Researcher: The surface this nanobody covers is a set of helices, with nonpolar side chains set among charged ones, on an HPt domain-containing protein from Bacteroidota.

The target sequence: MDDKNNLIDLTYLNEISDGSNELIHDLIHLFFVQIPEYQAALNDLHDKKDWFNLGRMAHKAKAAILMVGMQELAQELKKLEENAKEEKNIHEYKEIIVKFVRDSNAAIKELQEIKNKL

The starting nanobody: QVQLVETGGGLVQPGGSLRLSCTASGFLFRALPMNWVRQAPGKGLEWLSGINHKGSKISYADSVKGRFTISRDNAKNTLYLQMNSLQPDDTAVYFCARGLLWYKRPELDDFDYWGQGTQVTVSS

Modeller: Every structure and binding outcome here is a computed prediction, not an assay result. Numbering runs sequentially along each chain, not by an antibody scheme. Each mutant is compared with the parent sequence, meaning the best design so far.

Researcher: Does R30W with L100Y make the binder stick better?

Modeller: No, predicted binding is far worse. In the parent sequence, Arg30 in CDR1 rests on target Leu23, and Leu100 in CDR3 lies against target Ala63, Ala64 and Met67. The mutant cannot be placed reliably. Its larger rings may fit these nonpolar patches poorly, but either change could be responsible.

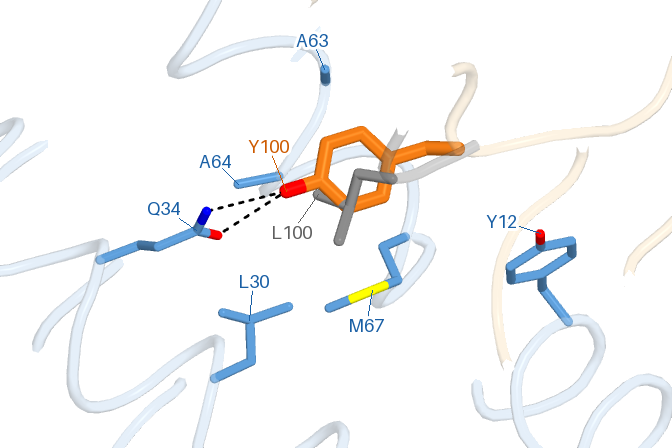
L100Y near target Ala63, Ala64 and Met67, with the old side chain gray, the new one orange and target residues blue. The close-ups each come from a single predicted structure, whose polar contacts are dashed; the text follows the consensus of the predictions, so the two can differ.

Researcher: Would L101V with D109E, both in CDR3, be a step backward?

Modeller: Yes, modelled binding worsens greatly. Binder Leu101 nestles among target Tyr12, Ala63, Leu66 and Met67, while binder Asp109 forms a salt bridge with target Arg56. No dependable complex emerges for the mutant. Valine may be too short, or glutamate may misplace the charge.

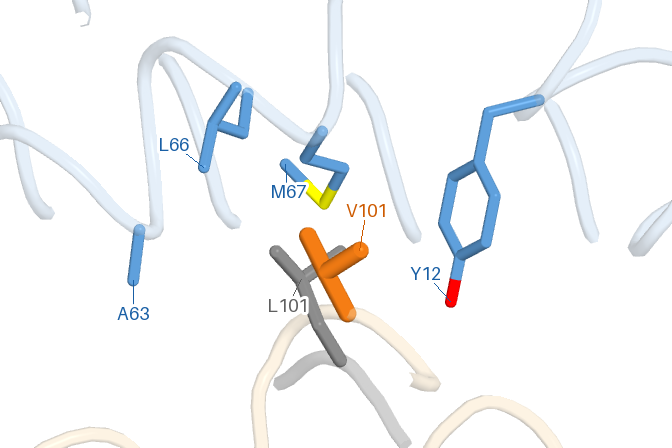
L101V among target Tyr12, Ala63, Leu66 and Met67.

Researcher: How does the mutant with Y103R and D109L compare with the parent sequence?

Modeller: It matches it closely in predicted affinity and is not kept. CDR3 position 103 only grazes target Leu66 with either side chain. Binder Leu109 gives up the salt bridge but lies against target Arg56 and His59, so packing may substitute for the charge pair.

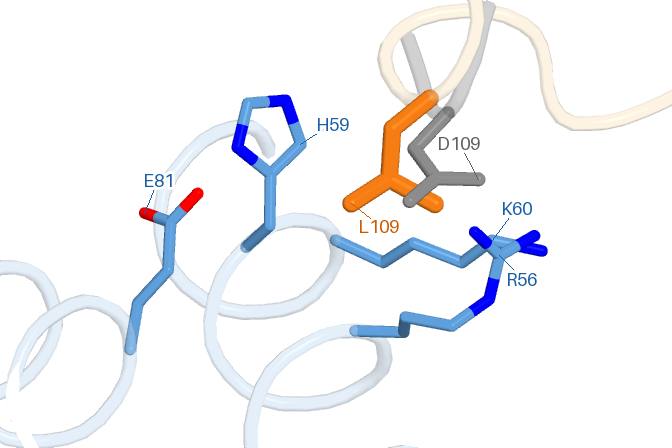
D109L beside target Arg56, His59, Lys60 and Glu81.

Researcher: Does E107L with F111D tend to improve or spoil binding?

Modeller: It is predicted to spoil it badly. In CDR3, Glu107 sits near the like charge of target Glu81, and Phe111 brushes target Lys60. The mutant's placement is uncertain. Any relief from repulsion may be outweighed by losing a ring that could support the loop.

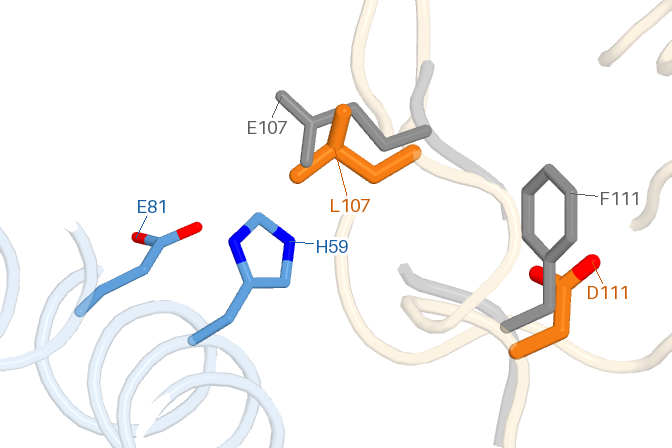
E107L and F111D with target His59 and Glu81.

Researcher: Do H53I and L101M give a tighter binder?

Modeller: No, computed binding is much worse. His53 in CDR2 leans on target Ile16, and binder Leu101 occupies the patch around target Leu66. Both replacements are nonpolar, yet no convincing bound arrangement results, which suggests that shape matters at one or both sites.

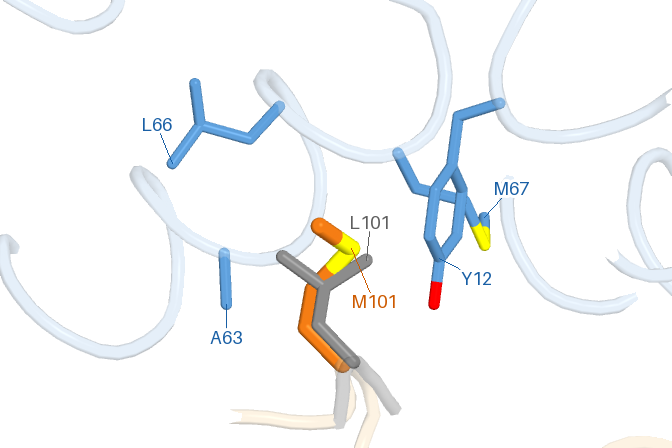
L101M among target Tyr12, Ala63, Leu66 and Met67.

Researcher: Would L28K with K104E set the binder back?

Modeller: No, it is a predicted step forward and becomes the parent sequence. In CDR1, Leu28 touches target Leu23 and Asp26, whereas Lys28 touches only the aspartate. A positive side chain plausibly suits that acidic neighbour, though no salt bridge appears. CDR3 position 104 makes no lasting contact either way, but could contribute indirectly.

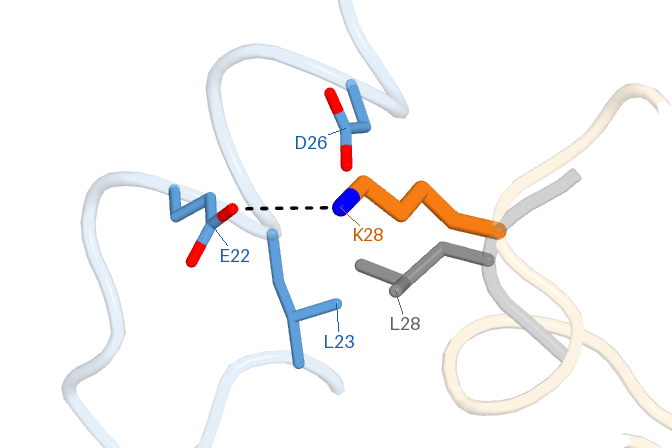
L28K near target Glu22, Leu23 and Asp26.

Researcher: How does L100Y with D110E compare in affinity?

Modeller: It is predicted to fall far short of the parent sequence. Binder Tyr100 keeps leucine's contacts and adds hydrogen bonds to target Gln34 and Tyr38. However, binder residue 110 now bonds to target His59 through backbone. Binder Leu101 loses target Ala63, binder Asp112 loses its bond to target Gln34, and binder Asp109 nears the like charge of target Glu81. The new bonds seem to come at their neighbours' expense.

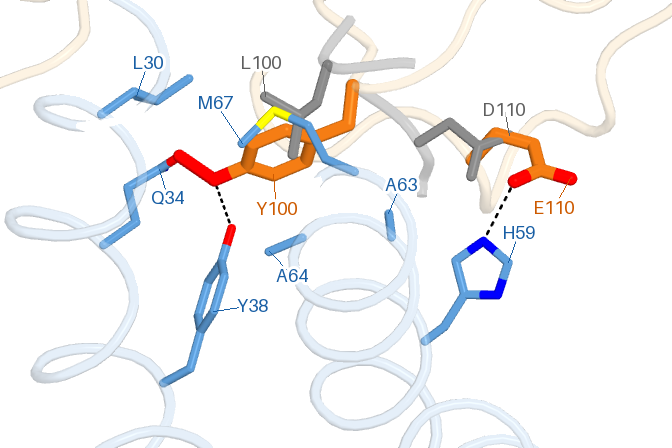
L100Y and D110E with target Gln34, Tyr38, His59 and Ala63.

Researcher: Does R30F with W102Y help or harm binding?

Modeller: It is expected to harm it severely. In the parent sequence, Arg30 forms a salt bridge with target Glu22, and Trp102 in CDR3 has a backbone hydrogen bond with target Tyr12. Phenylalanine cannot keep that bridge, but without a trustworthy mutant structure the cause stays open.

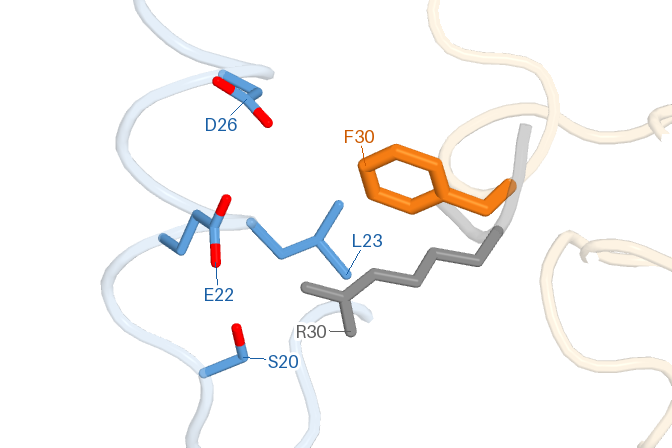
R30F near target Ser20, Glu22, Leu23 and Asp26.

Researcher: Does K28I with W102F make the binder stick better?

Modeller: No, predicted binding stays roughly where it is, and the parent sequence stands. Binder Ile28 still rests against target Asp26, while binder Phe102 only skims target Tyr12, without the backbone bond. Unless the changes offset each other, neither the positive charge nor the tryptophan seems essential.

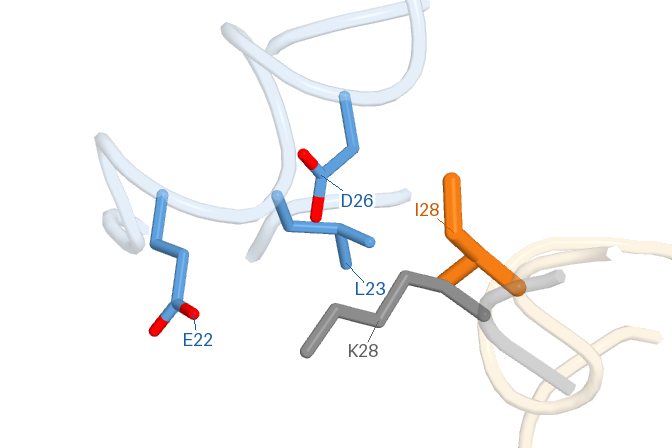
K28I near target Glu22, Leu23 and Asp26.

Researcher: Would K28T with G99S be a step backward?

Modeller: No, the prediction is a step forward, and both changes are kept. Binder Thr28 stays against target Asp26 and adds a hydrogen bond, as suits a hydroxyl beside a carboxylate. Ser99 in CDR3, like the glycine, has no persistent contact, but may stiffen the loop. Binder Asp109 also gains a salt bridge to target Lys85, while binder Leu100 loses target Met67. Neither change can claim the gain alone.

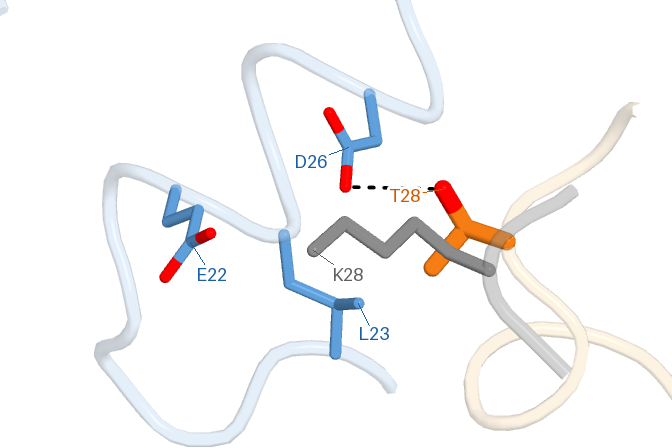
K28T near target Glu22, Leu23 and Asp26.

Researcher: How does W102F with R105E measure up to the parent sequence?

Modeller: Its computed affinity is a close match, so it is not adopted. Either ring at binder position 102 only brushes target Tyr12, and CDR3 position 105 has no regular partner with either charge. Binder Leu100 gains contact with target Gln34 while binder Glu107 nears target Glu81, effects that may be small or cancel.

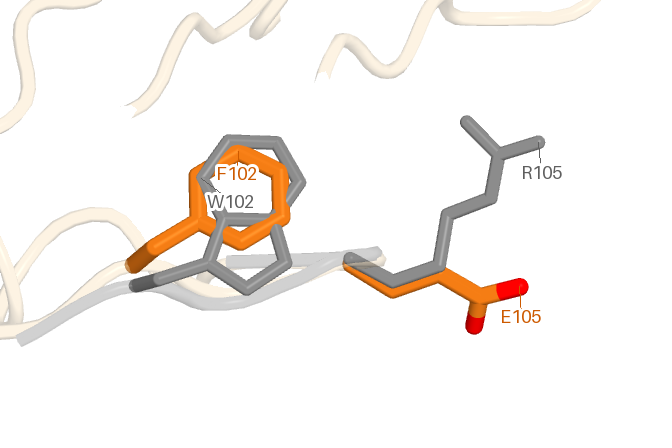
W102F and R105E, with no target residue close enough to draw.

Researcher: Does T28L with Y103H tend to improve or spoil binding?

Modeller: It spoils modelled binding markedly. Binder Leu28 regains target Leu23 but cannot hydrogen-bond to target Asp26, and binder His103 loses tyrosine's faint contact with target Ala63. A new salt bridge from binder Lys54 to target Asp18 does not rescue it. This fits a useful role for threonine's hydroxyl, though Y103H may share the blame.

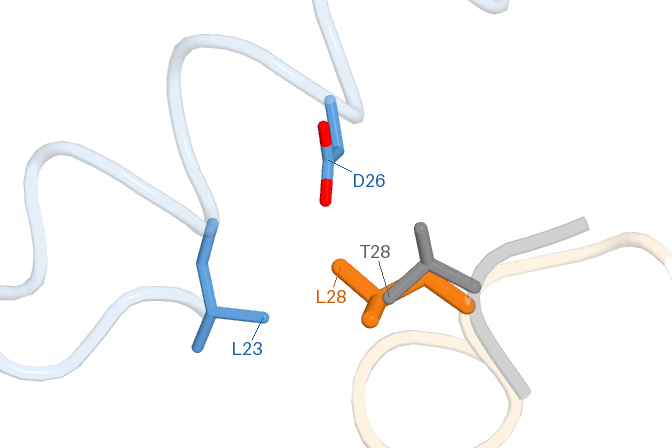
T28L beside target Leu23 and Asp26.

Researcher: Do F29S and W102F strengthen the binder's hold?

Modeller: Yes, predicted binding improves, and both enter the parent sequence. CDR1 position 29 makes no stable contact before or after, and binder position 102 still just grazes target Tyr12. Elsewhere, binder Thr28 and Leu32 settle onto target Leu27, and binder Leu100 gains a backbone hydrogen bond with Tyr12. Binder Arg30 loses its salt bridge, binder Leu32 leaves target Leu30, and binder His53 loses a bond to the backbone of target Ile16. Since the earlier W102F mutants are neutral, F29S may be reshaping CDR1, but it is not tested alone.

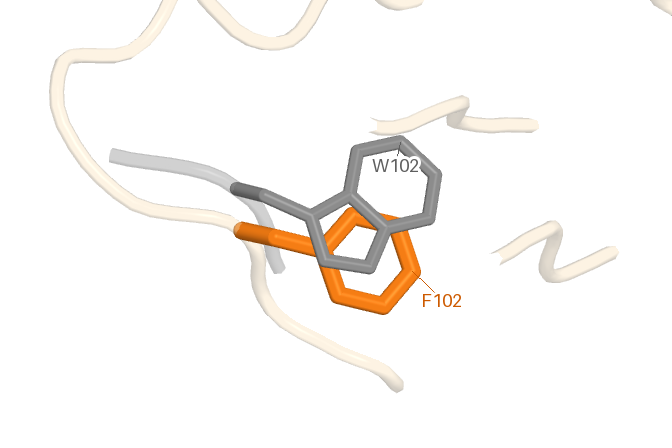
W102F, with no target residue near enough to show.

Researcher: Would P33M with R98N lose ground?

Modeller: Yes, computed binding worsens sharply. In CDR1, Pro33 skims target Tyr12, whereas Met33 reaches target Ile16. In CDR3, Asn98 loses arginine's light contact with target Leu30 and Gln34. Binder Thr28 and Leu32 come off target Leu27, and binder Ala31 off target Leu23, so the proline or arginine may help position CDR1.

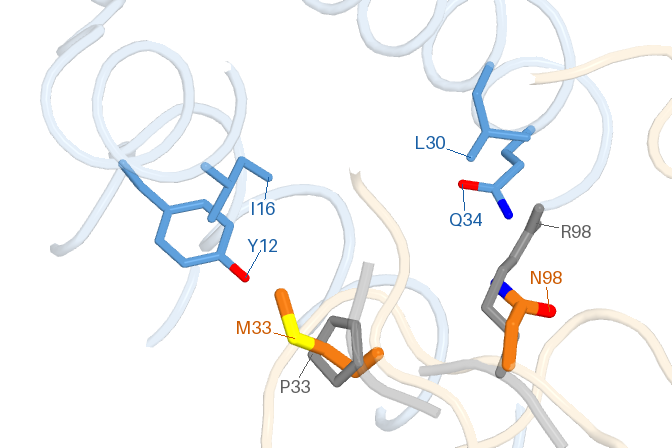
P33M and R98N with target Tyr12, Ile16, Leu30 and Gln34.

Researcher: Where does R30M with L100F stand against the parent sequence?

Modeller: It falls short in predicted affinity. Binder Met30 loses arginine's slight contact with target Leu23. Binder Phe100 keeps leucine's contacts and adds target Leu30, but binder Leu101 loses target Ala63 and binder Asp112 loses target Gln34. Those same losses accompany Tyr100, suggesting that a ring here displaces its neighbours.

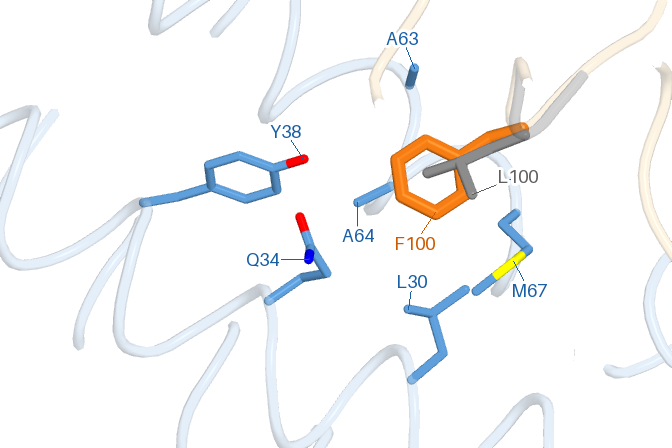
L100F among target Leu30, Gln34, Ala63, Ala64 and Met67.

Researcher: Is L100D with D112K likely to improve or spoil binding?

Modeller: It spoils predicted binding heavily. The mutant has no credible docked position. Aspartate would put a charge on the nonpolar patch that binder Leu100 covers, and lysine could disrupt the hydrogen bond from CDR3's Asp112 to target Gln34.

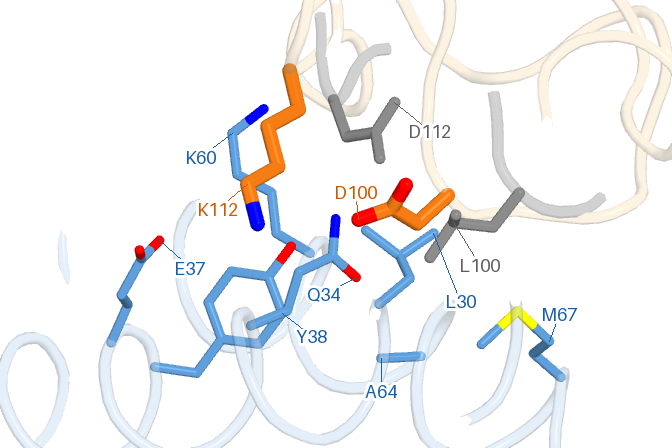
L100D and D112K laid onto the earlier design's pose, near target Gln34, Lys60, Ala64 and Met67.

Researcher: Does L32W with D109T make the binder stick better?

Modeller: No, expected binding is far worse. In CDR1, Trp32 keeps target Leu27 and adds target Leu30, but binder Thr28 shifts from target Asp26 and Leu27 to Leu23. Binder Thr109 still touches target Arg56, yet loses the salt bridge and the contacts with target His59 and Lys60. Binder Asp112 also loses its hydrogen bond. Crowding in CDR1 and a looser CDR3 could both contribute.

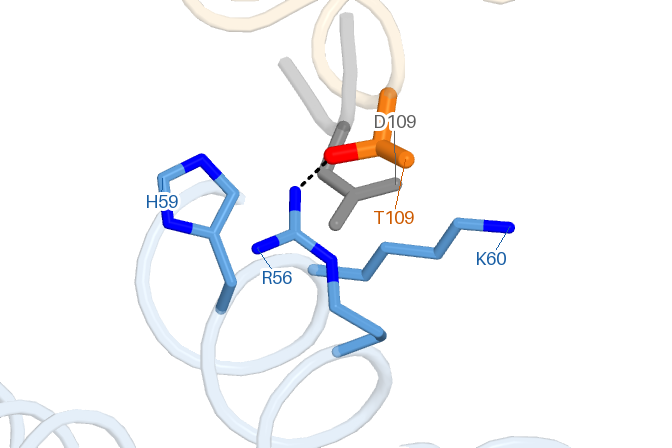
D109T beside target Arg56, His59 and Lys60.

Researcher: Would S99D with L100A be a step backward?

Modeller: Yes, a large one in predicted binding. The mutant cannot be positioned with any certainty. Alanine is probably too small to cover target Ala63, Ala64 and Met67 as leucine does. Binder Ser99 has no firm contact to lose, but a charge there could disturb the loop.

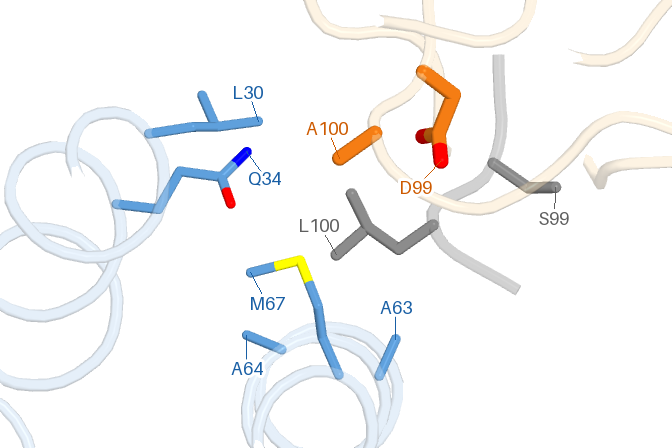
L100A and S99D near target Leu30, Ala63, Ala64 and Met67.

Researcher: Which design comes out best overall?

Modeller: The one carrying L28T, F29S, G99S, W102F and K104E relative to the start. It is predicted to bind far better than the starting nanobody, with a confidently modelled interface.

Its sequence: QVQLVETGGGLVQPGGSLRLSCTASGFTSRALPMNWVRQAPGKGLEWLSGINHKGSKISYADSVKGRFTISRDNAKNTLYLQMNSLQPDDTAVYFCARSLLFYERPELDDFDYWGQGTQVTVSS

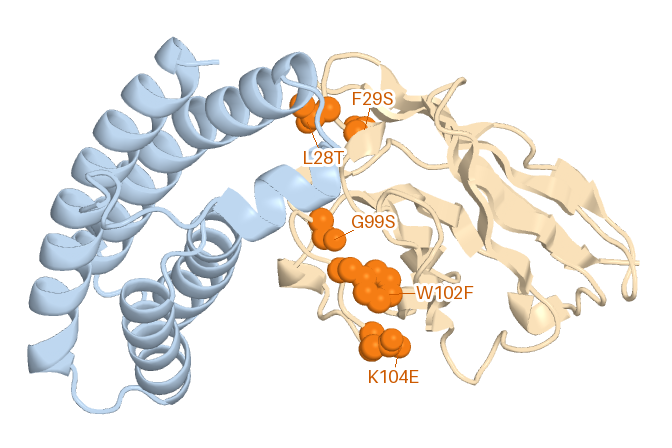
The whole final complex, with the target pale blue, the binder pale orange and side chains that differ from the start as orange spheres.

Researcher: What does this target want from a binder?

Modeller: The predictions favor leucines at binder positions 100 and 101, covering target Tyr12, Ala63, Ala64, Leu66 and Met67. Polar contacts flank them: binder Asp109 pairs with target Arg56, binder Asp110 with target His59, and binder Asp112 with target Gln34, while binder Phe111 has a backbone bond with target Lys60. Leucine also appears tolerable at binder position 109.

In CDR1, they favor a small hydrogen-bonding residue, Thr28, beside target Asp26, with binder Ala31 and Leu32 against target Leu27. His53 in CDR2 covers target Ile16.

They argue against aromatic, charged or tiny side chains at binder position 100, valine or methionine at 101, and extra bulk at 32, although each warning rests on paired changes. Above all, they disfavor adding contacts in one place at the cost of dislodging those nearby.